# Antibody mutations against an SCP2 domain-containing protein

Target, from a Thermoplasmata archaeon: MTVEEELALLVDRFNRRAETNPAVSDELSDLERTIRLRLTDEGTYAVDLRGGRLGGLRTSATGPADITITTDVATFHGLVRKDLGPMKAIFSQKLKIEGSLDDKLLFRRLL

Starting antibody Fv, numbered sequentially along each chain: VH: QVQLQQSGAELAKPGASVNLSCKASGYTLKGLYIHWVKQRPGQGLEWIGYIYVGAGTTSYNQQFKDKATLTADKSSSTAYMQLSRLTYEDSSVYYCARPLDQSRPWLLRLAVWGTGTTVTVSS VL: DVLMTQIPLSLPVSLGDQASISCRSSQNHGDNSWLIVVEWYLQKPGQSPKLLIYKTSNRHSGVPDRFSGSGSGTDFTLKISRVEAEDLGVYYCFQNFLDSYTFGSGTKLEIK

The two are predicted to dock like this:
Amino acid sequence: MTVEEELALLVDRFNRRAETNPAVSDELSDLERTIRLRLTDEGTYAVDLRGGRLGGLRTSATGPADITITTDVATFHGLVRKDLGPMKAIFSQKLKIEGSLDDKLLFRRLL
Amino acid sequence: QVQLQQSGAELAKPGASVNLSCKASGYTLKGLYIHWVKQRPGQGLEWIGYIYVGAGTTSYNQQFKDKATLTADKSSSTAYMQLSRLTYEDSSVYYCARPLDQSRPWLLRLAVWGTGTTVTVSS
Amino acid sequence: DVLMTQIPLSLPVSLGDQASISCRSSQNHGDNSWLIVVEWYLQKPGQSPKLLIYKTSNRHSGVPDRFSGSGSGTDFTLKISRVEAEDLGVYYCFQNFLDSYTFGSGTKLEIK
Repeated sequence: MTVEEELALLVDRFNRRAETNPAVSDELSDLERTIRLRLTDEGTYAVDLRGGRLGGLRTSATGPADITITTDVATFHGLVRKDLGPMKAIFSQKLKIEGSLDDKLLFRRLL
Repeated sequence: QVQLQQSGAELAKPGASVNLSCKASGYTLKGLYIHWVKQRPGQGLEWIGYIYVGAGTTSYNQQFKDKATLTADKSSSTAYMQLSRLTYEDSSVYYCARPLDQSRPWLLRLAVWGTGTTVTVSS
Repeated sequence: DVLMTQIPLSLPVSLGDQASISCRSSQNHGDNSWLIVVEWYLQKPGQSPKLLIYKTSNRHSGVPDRFSGSGSGTDFTLKISRVEAEDLGVYYCFQNFLDSYTFGSGTKLEIK
């Protein structure tokens, strides 16, 4: 499965969760944020948070972003397959999160 | 401008249940989280849980999951807490509090507190 | 599951003294200090708690600049540069981690 296909799976998982958890959807409904995923050994992707949903998945993303997540393909695969927990990846410095404190706390909420 | 109005004092016997209410007024932004906090006489604050009034979504401190039940009425912006199977240790002041209505309500900031409801469990 | 320990439990001061109150989280997050933020509340006798500090170091509106918050990781501090009579009461730290909320044990700031 390609990185793009795996990222689409993560987007779908989030959007399904938002559909079953109205509090998450309601809290996020007026926020607009761009989240960039930088894979050091592959490429750069972005998604947008808008209307309480993730969408707008794109490759070769060079525009501005509110949150940038930097990792490698192996760690990303582990996160998608749930072989590696997001908090463990952050604690072991396999994920680097860049953004304002407010936006990093938003990212924590989304995990 | 934003206020929380709590129901009056309760006197109950061991084994009974009581229902407390917390009504929000002066509501200025979407979403309403109501947090509940216990304080026994001369003791510290204990977080009980919260309810998101719009959808009835709850989260509880594990210590209180078998003691407290949180519900809400969206149309009146009122949160309720039922305390069940009361014991003398449930005698406390119970506060409701809400996050400041901000663009990022998950950041908390319990800036608005009710004045508390005293529950006395006595035989 | 997070335990918030406050030190000291009681802090006697003279008016005008500097005061320092510590709060420690039982969760160890290593280099990821941004994962934990705390709030500080003051409760005076017979009153509801009042928010002083949020996001570890930001003063709530109307809070005097003699109050400052700092810290990261597991260790957080509230400082009062010059204690005034209106500052007396019980101080609580408060932490949100992964939708779990915990008050510290409290620190009573009182006249010696």

All structures and binding outcomes here are computer predictions, not measurements.

## Round 1: heavy-chain Y33S

What does a small side chain do here in CDR-H1?

Prediction: a loss. Tyr33 packs against target Glu27 and hydrogen-bonds to it. Serine is probably too short for either role, and the variant has no reliable pose.

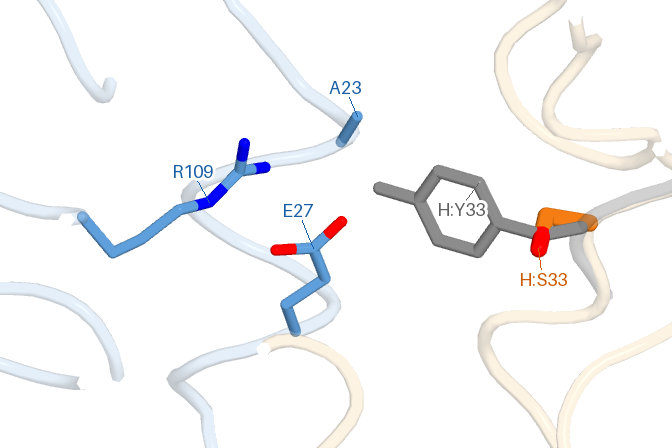
Heavy-chain Y33S overlaid on the parent's pose near target Glu27, with the old side chain gray, the new orange and the target blue. In every panel, a dashed line is a polar contact in that particular model; some don't hold up in repeat predictions, and the text doesn't count them.

## Round 2: heavy-chain L107V, light-chain H29L + D31T

How do these CDR-H3 and CDR-L1 mutations fare?

Prediction: a large loss. In the parent, Leu107 meets target Leu105, His29 meets Phe91, and Asp31 hydrogen-bonds to Gln93. The variant cannot be placed confidently, leaving the cause unresolved.

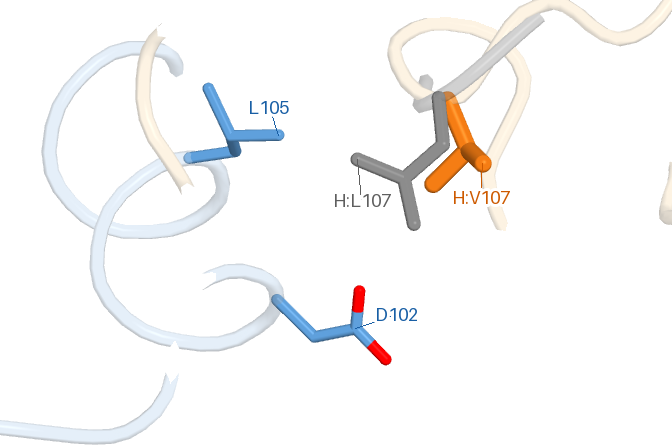
Heavy-chain L107V overlaid on the parent's pose near target Asp102 and Leu105.

## Round 3: heavy-chain S103N, light-chain N32M + W34D + V37I

What follows when CDR-L1 trades a ring for an acid, among other changes?

Prediction: essentially no change, so the parent stays. Asp34 swaps tryptophan's packing on target Ile97 and Lys104 for a salt bridge to Lys104. Met32 loses a hydrogen bond to target Ile90 but packs there, Ile37 settles against Leu101 and Leu105, and Asn103 grazes Glu27. These trades may cancel.

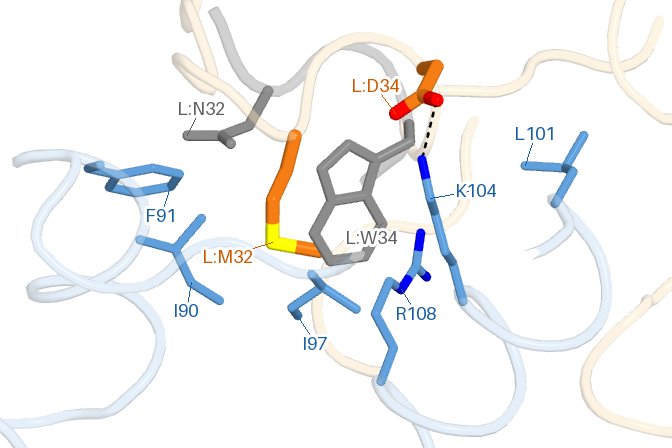
Light-chain W34D + N32M near target Ile90, Ile97 and Lys104.

## Round 4: heavy-chain R109Q, light-chain S33D + W34F

What about a smaller CDR-L1 ring beside a new acid?

Prediction: a gain, making this the parent. Asp33 forms a salt bridge to target Lys104 that serine lacked. Phe34 keeps tryptophan's partners, adds Ile90, Leu105 and Arg108, and makes a backbone hydrogen bond with Arg108. Heavy-chain position 109 has no lasting contact either way. Pairing charges while retaining a ring plausibly helps, though no mutation is isolated.

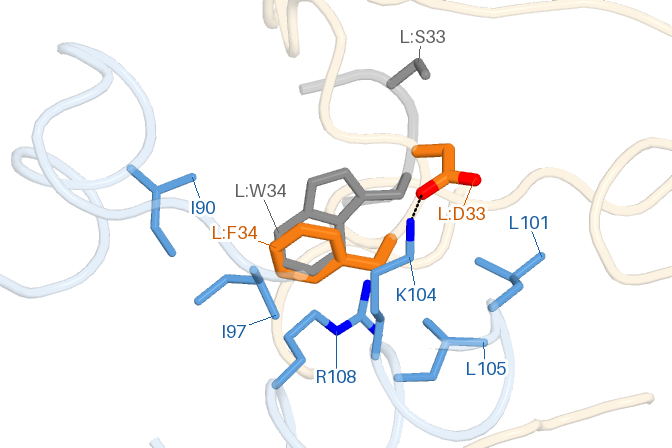
Light-chain W34F + S33D near target Ile90, Lys104 and Arg108.

## Round 5: heavy-chain Y33F

Does this tyrosine's hydroxyl matter?

Prediction: a loss. Phenylalanine still packs on target Glu27 but cannot make tyrosine's hydrogen bonds to Glu27 and Arg109. This polar patch appears to need more than a ring.

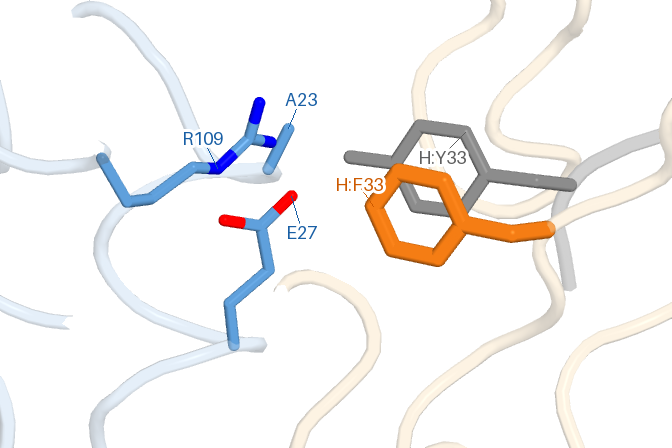
Heavy-chain Y33F near target Glu27 and Arg109.

## Round 6: heavy-chain Y52M + S103L + L107Y, light-chain D33N

How do changes across CDR-H2, CDR-H3 and CDR-L1 combine?

Prediction: a large loss, with no dependable pose. Methionine lacks the hydroxyl Tyr52 offers target Asp26, and asparagine lacks the charge Asp33 offers Lys104. Either could matter, as could the added bulk in CDR-H3.

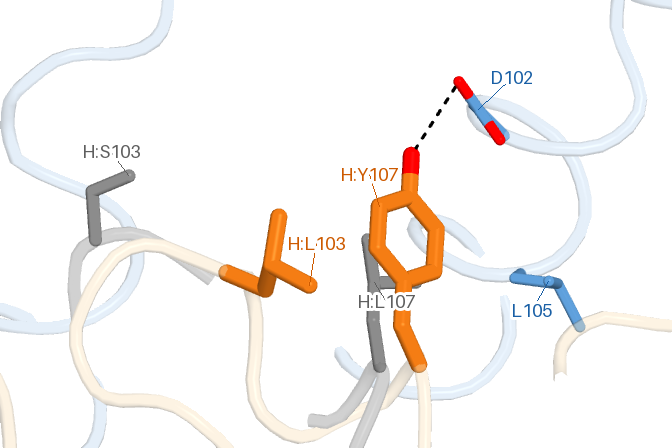
Heavy-chain L107Y + S103L near target Asp102 and Leu105.

## Round 7: heavy-chain L107Q, light-chain D33T + L35I

What happens when two leucines and an aspartate are replaced?

Prediction: a loss. Polar Gln107 gives up packing on target Leu105, Thr33 drops the Lys104 salt bridge, and Ile35 keeps Met87 but trades Phe91 for Arg108. Heavy-chain Lys30 and Arg104 also lose salt bridges, so weaker charge pairing may contribute.

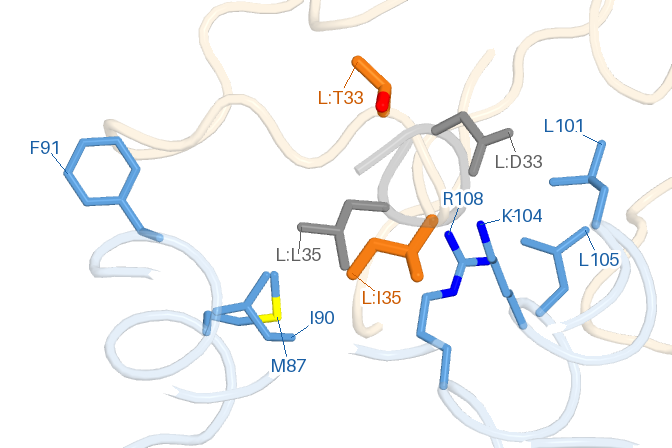
Light-chain L35I + D33T near target Met87, Phe91 and Lys104.

## Round 8: heavy-chain S103E + L107Y, light-chain F34W + N96W

Is there room for larger side chains in CDR-H3, CDR-L1 and CDR-L3?

Prediction: a large loss. Glu103 lies near target Asp30, where like charges may repel. Trp96 forfeits asparagine's hydrogen bonds to target Arg108, and Trp34 loses Leu105. Tyr107 gains a hydrogen bond to target Asp102, but heavy-chain Arg104 loses its salt bridge there.

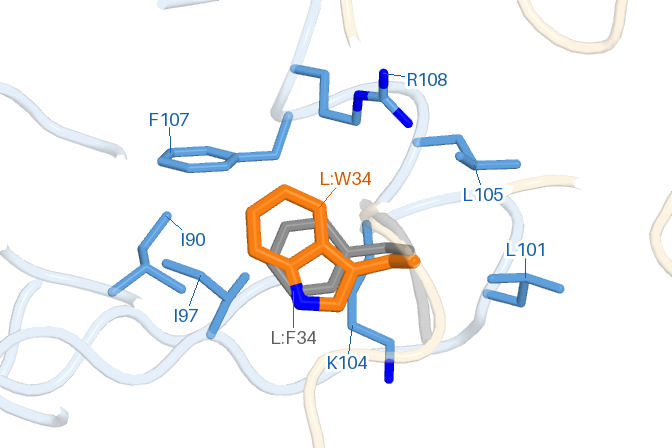
Light-chain F34W near target Ile90, Leu105 and Arg108.

## Round 9: heavy-chain A55G, light-chain N28P + F34E + L35Q

How does a more polar CDR-L1 fare, alongside glycine and proline substitutions?

Prediction: a large loss, without a credible pose. Phe34 and Leu35 cover target Met87, Ile90, Phe91 and Ile97, a hydrophobic surface that probably suits polar replacements poorly. Gly55 also removes the methyl that meets target Pro22, and Pro28 may reshape its loop.

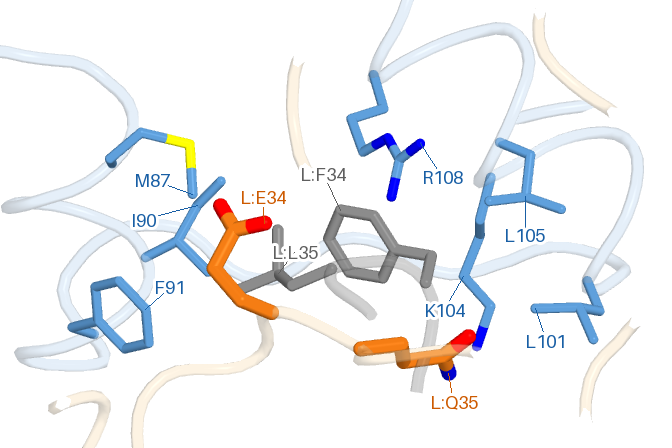
Light-chain F34E + L35Q overlaid on the parent's pose near target Met87, Ile90 and Phe91.

## Round 10: heavy-chain G31L

What does adding a side chain to CDR-H1 do?

Prediction: a gain, and the mutation carries forward. Glycine has no lasting contact, whereas leucine rests against target Asp26 and Glu27, probably covering their nonpolar carbons. Heavy-chain Thr57 also gains packing on target Ala23. Tyr33 loses its bond to target Arg109, suggesting that bond is dispensable.

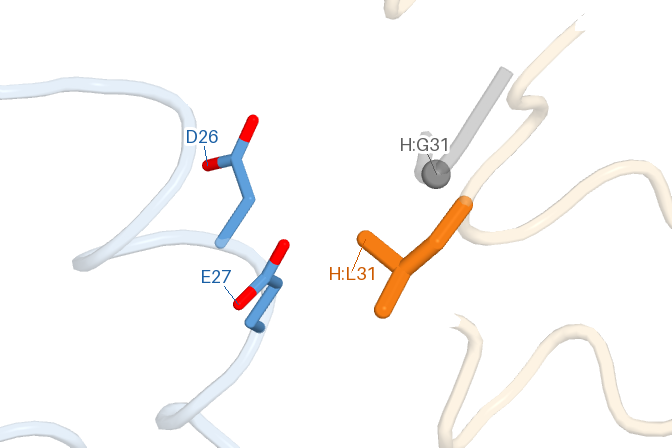
Heavy-chain G31L beside target Asp26 and Glu27.

## Round 11: light-chain D31N + N58E + L98G + S100P

What comes of mutating all three light-chain CDRs?

Prediction: a gain, giving a new parent. Gly98 surrenders leucine's packing on target Met87 and Arg108, while neighboring Phe97 picks up Met87. The other mutated positions have no lasting contacts before or after, so contacts do not readily explain the gain.

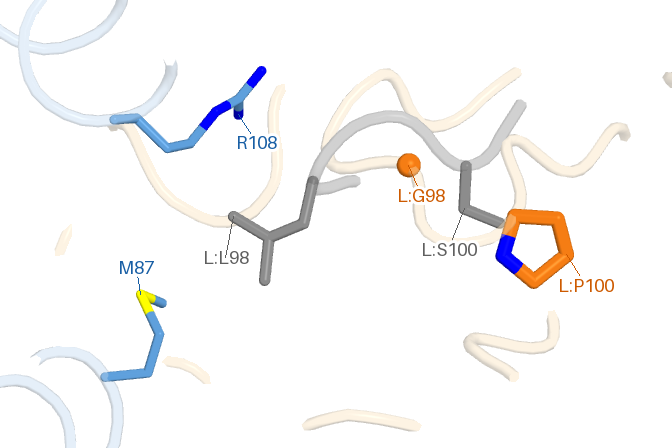
Light-chain L98G + S100P near target Met87 and Arg108.

## Round 12: heavy-chain L31R, light-chain H29F + F34W + E58D

How does a CDR-H1 arginine pair with larger CDR-L1 rings?

Prediction: a loss. Arg31 exchanges leucine's packing for hydrogen bonds and a salt bridge to target Asp30. Phe29 packs on target Phe91, and Asp58 stays out of contact. Trp34, however, loses target Ile90 and Arg108, and the Asp33 salt bridge disappears, possibly outweighing the additions.

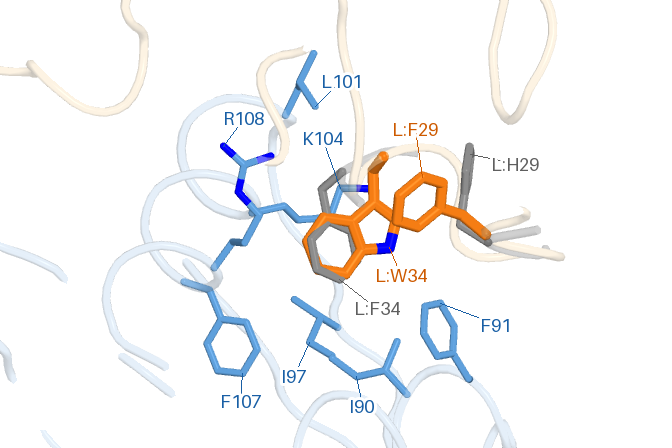
Light-chain F34W + H29F near target Ile90, Phe91 and Arg108.

## Round 13: heavy-chain Y33L, light-chain H29M + N32D

Can leucine stand in for tyrosine while CDR-L1 also changes?

Prediction: a large loss. Leu33 loses the hydrogen bond to target Glu27, and heavy-chain Tyr52 shifts from Asp26 to Glu27. Met29 gains packing on target Phe91, while Asp32, like asparagine, only brushes Ile90. The missing hydroxyl is again a likely contributor.

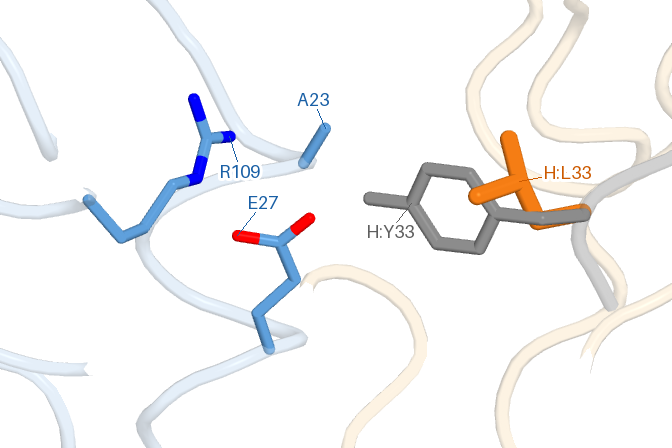
Heavy-chain Y33L near target Ala23 and Glu27.

## Round 14: heavy-chain Y33W + L107F, light-chain D33A

What do bigger heavy-chain side chains and a light-chain alanine bring?

Prediction: a large loss. Trp33 packs on target Ala23 instead of bonding to Glu27, and Ala33 abandons Lys104. Phe107 keeps Leu105 and adds Asp102, but the heavy-chain Arg104 salt bridge and backbone bonds to target Arg108 vanish. Extra packing apparently cannot replace these polar links.

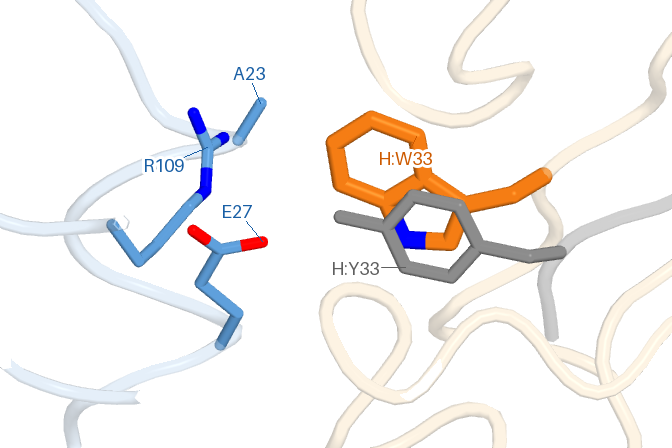
Heavy-chain Y33W near target Ala23 and Glu27.

## What the predictions favor

The best design comes from round 11 and shows a large predicted gain over the start. It carries heavy-chain G31L + R109Q and light-chain D31N + S33D + W34F + N58E + L98G + S100P.

Final sequence: VH: QVQLQQSGAELAKPGASVNLSCKASGYTLKLLYIHWVKQRPGQGLEWIGYIYVGAGTTSYNQQFKDKATLTADKSSSTAYMQLSRLTYEDSSVYYCARPLDQSRPWLLQLAVWGTGTTVTVSS VL: DVLMTQIPLSLPVSLGDQASISCRSSQNHGNNDFLIVVEWYLQKPGQSPKLLIYKTSERHSGVPDRFSGSGSGTDFTLKISRVEAEDLGVYYCFQNFGDPYTFGSGTKLEIK

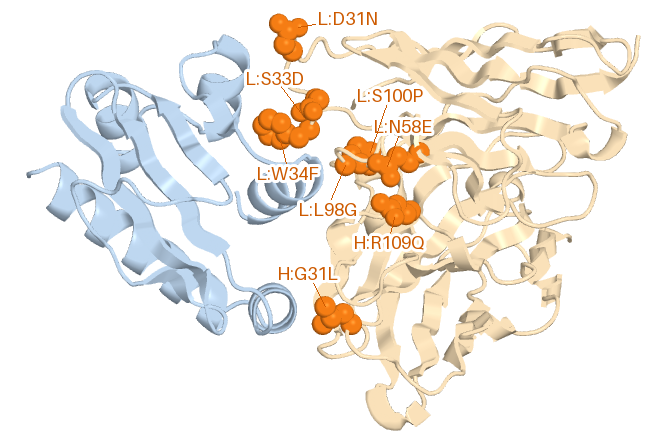
The final complex, with the target pale blue, the binder pale orange and mutated side chains as orange spheres.

At target Asp26 and Glu27, the predictions favor hydroxyl-bearing rings at heavy-chain 33 and 52, plus leucine at 31. Single mutations support Tyr33 and Leu31; other preferences are less certain.

Hydrophobic side chains carry much of the remaining interface. Heavy-chain Trp106 and Leu107 meet target Leu105, while light-chain Phe34, Leu35 and Phe97 cover the patch formed by Met87, Ile90, Phe91 and Ile97.

Around these, light-chain Asp33 pairs with target Lys104, heavy-chain Arg104 and light-chain Lys55 pair with Asp102, and light-chain Asn96 hydrogen-bonds to Arg108.

The predictions argue against replacing heavy-chain Tyr33 or Leu107, neutralizing light-chain Asp33, returning light-chain 34 to tryptophan, making light-chain 34 and 35 both polar, or placing an acid near target Asp30.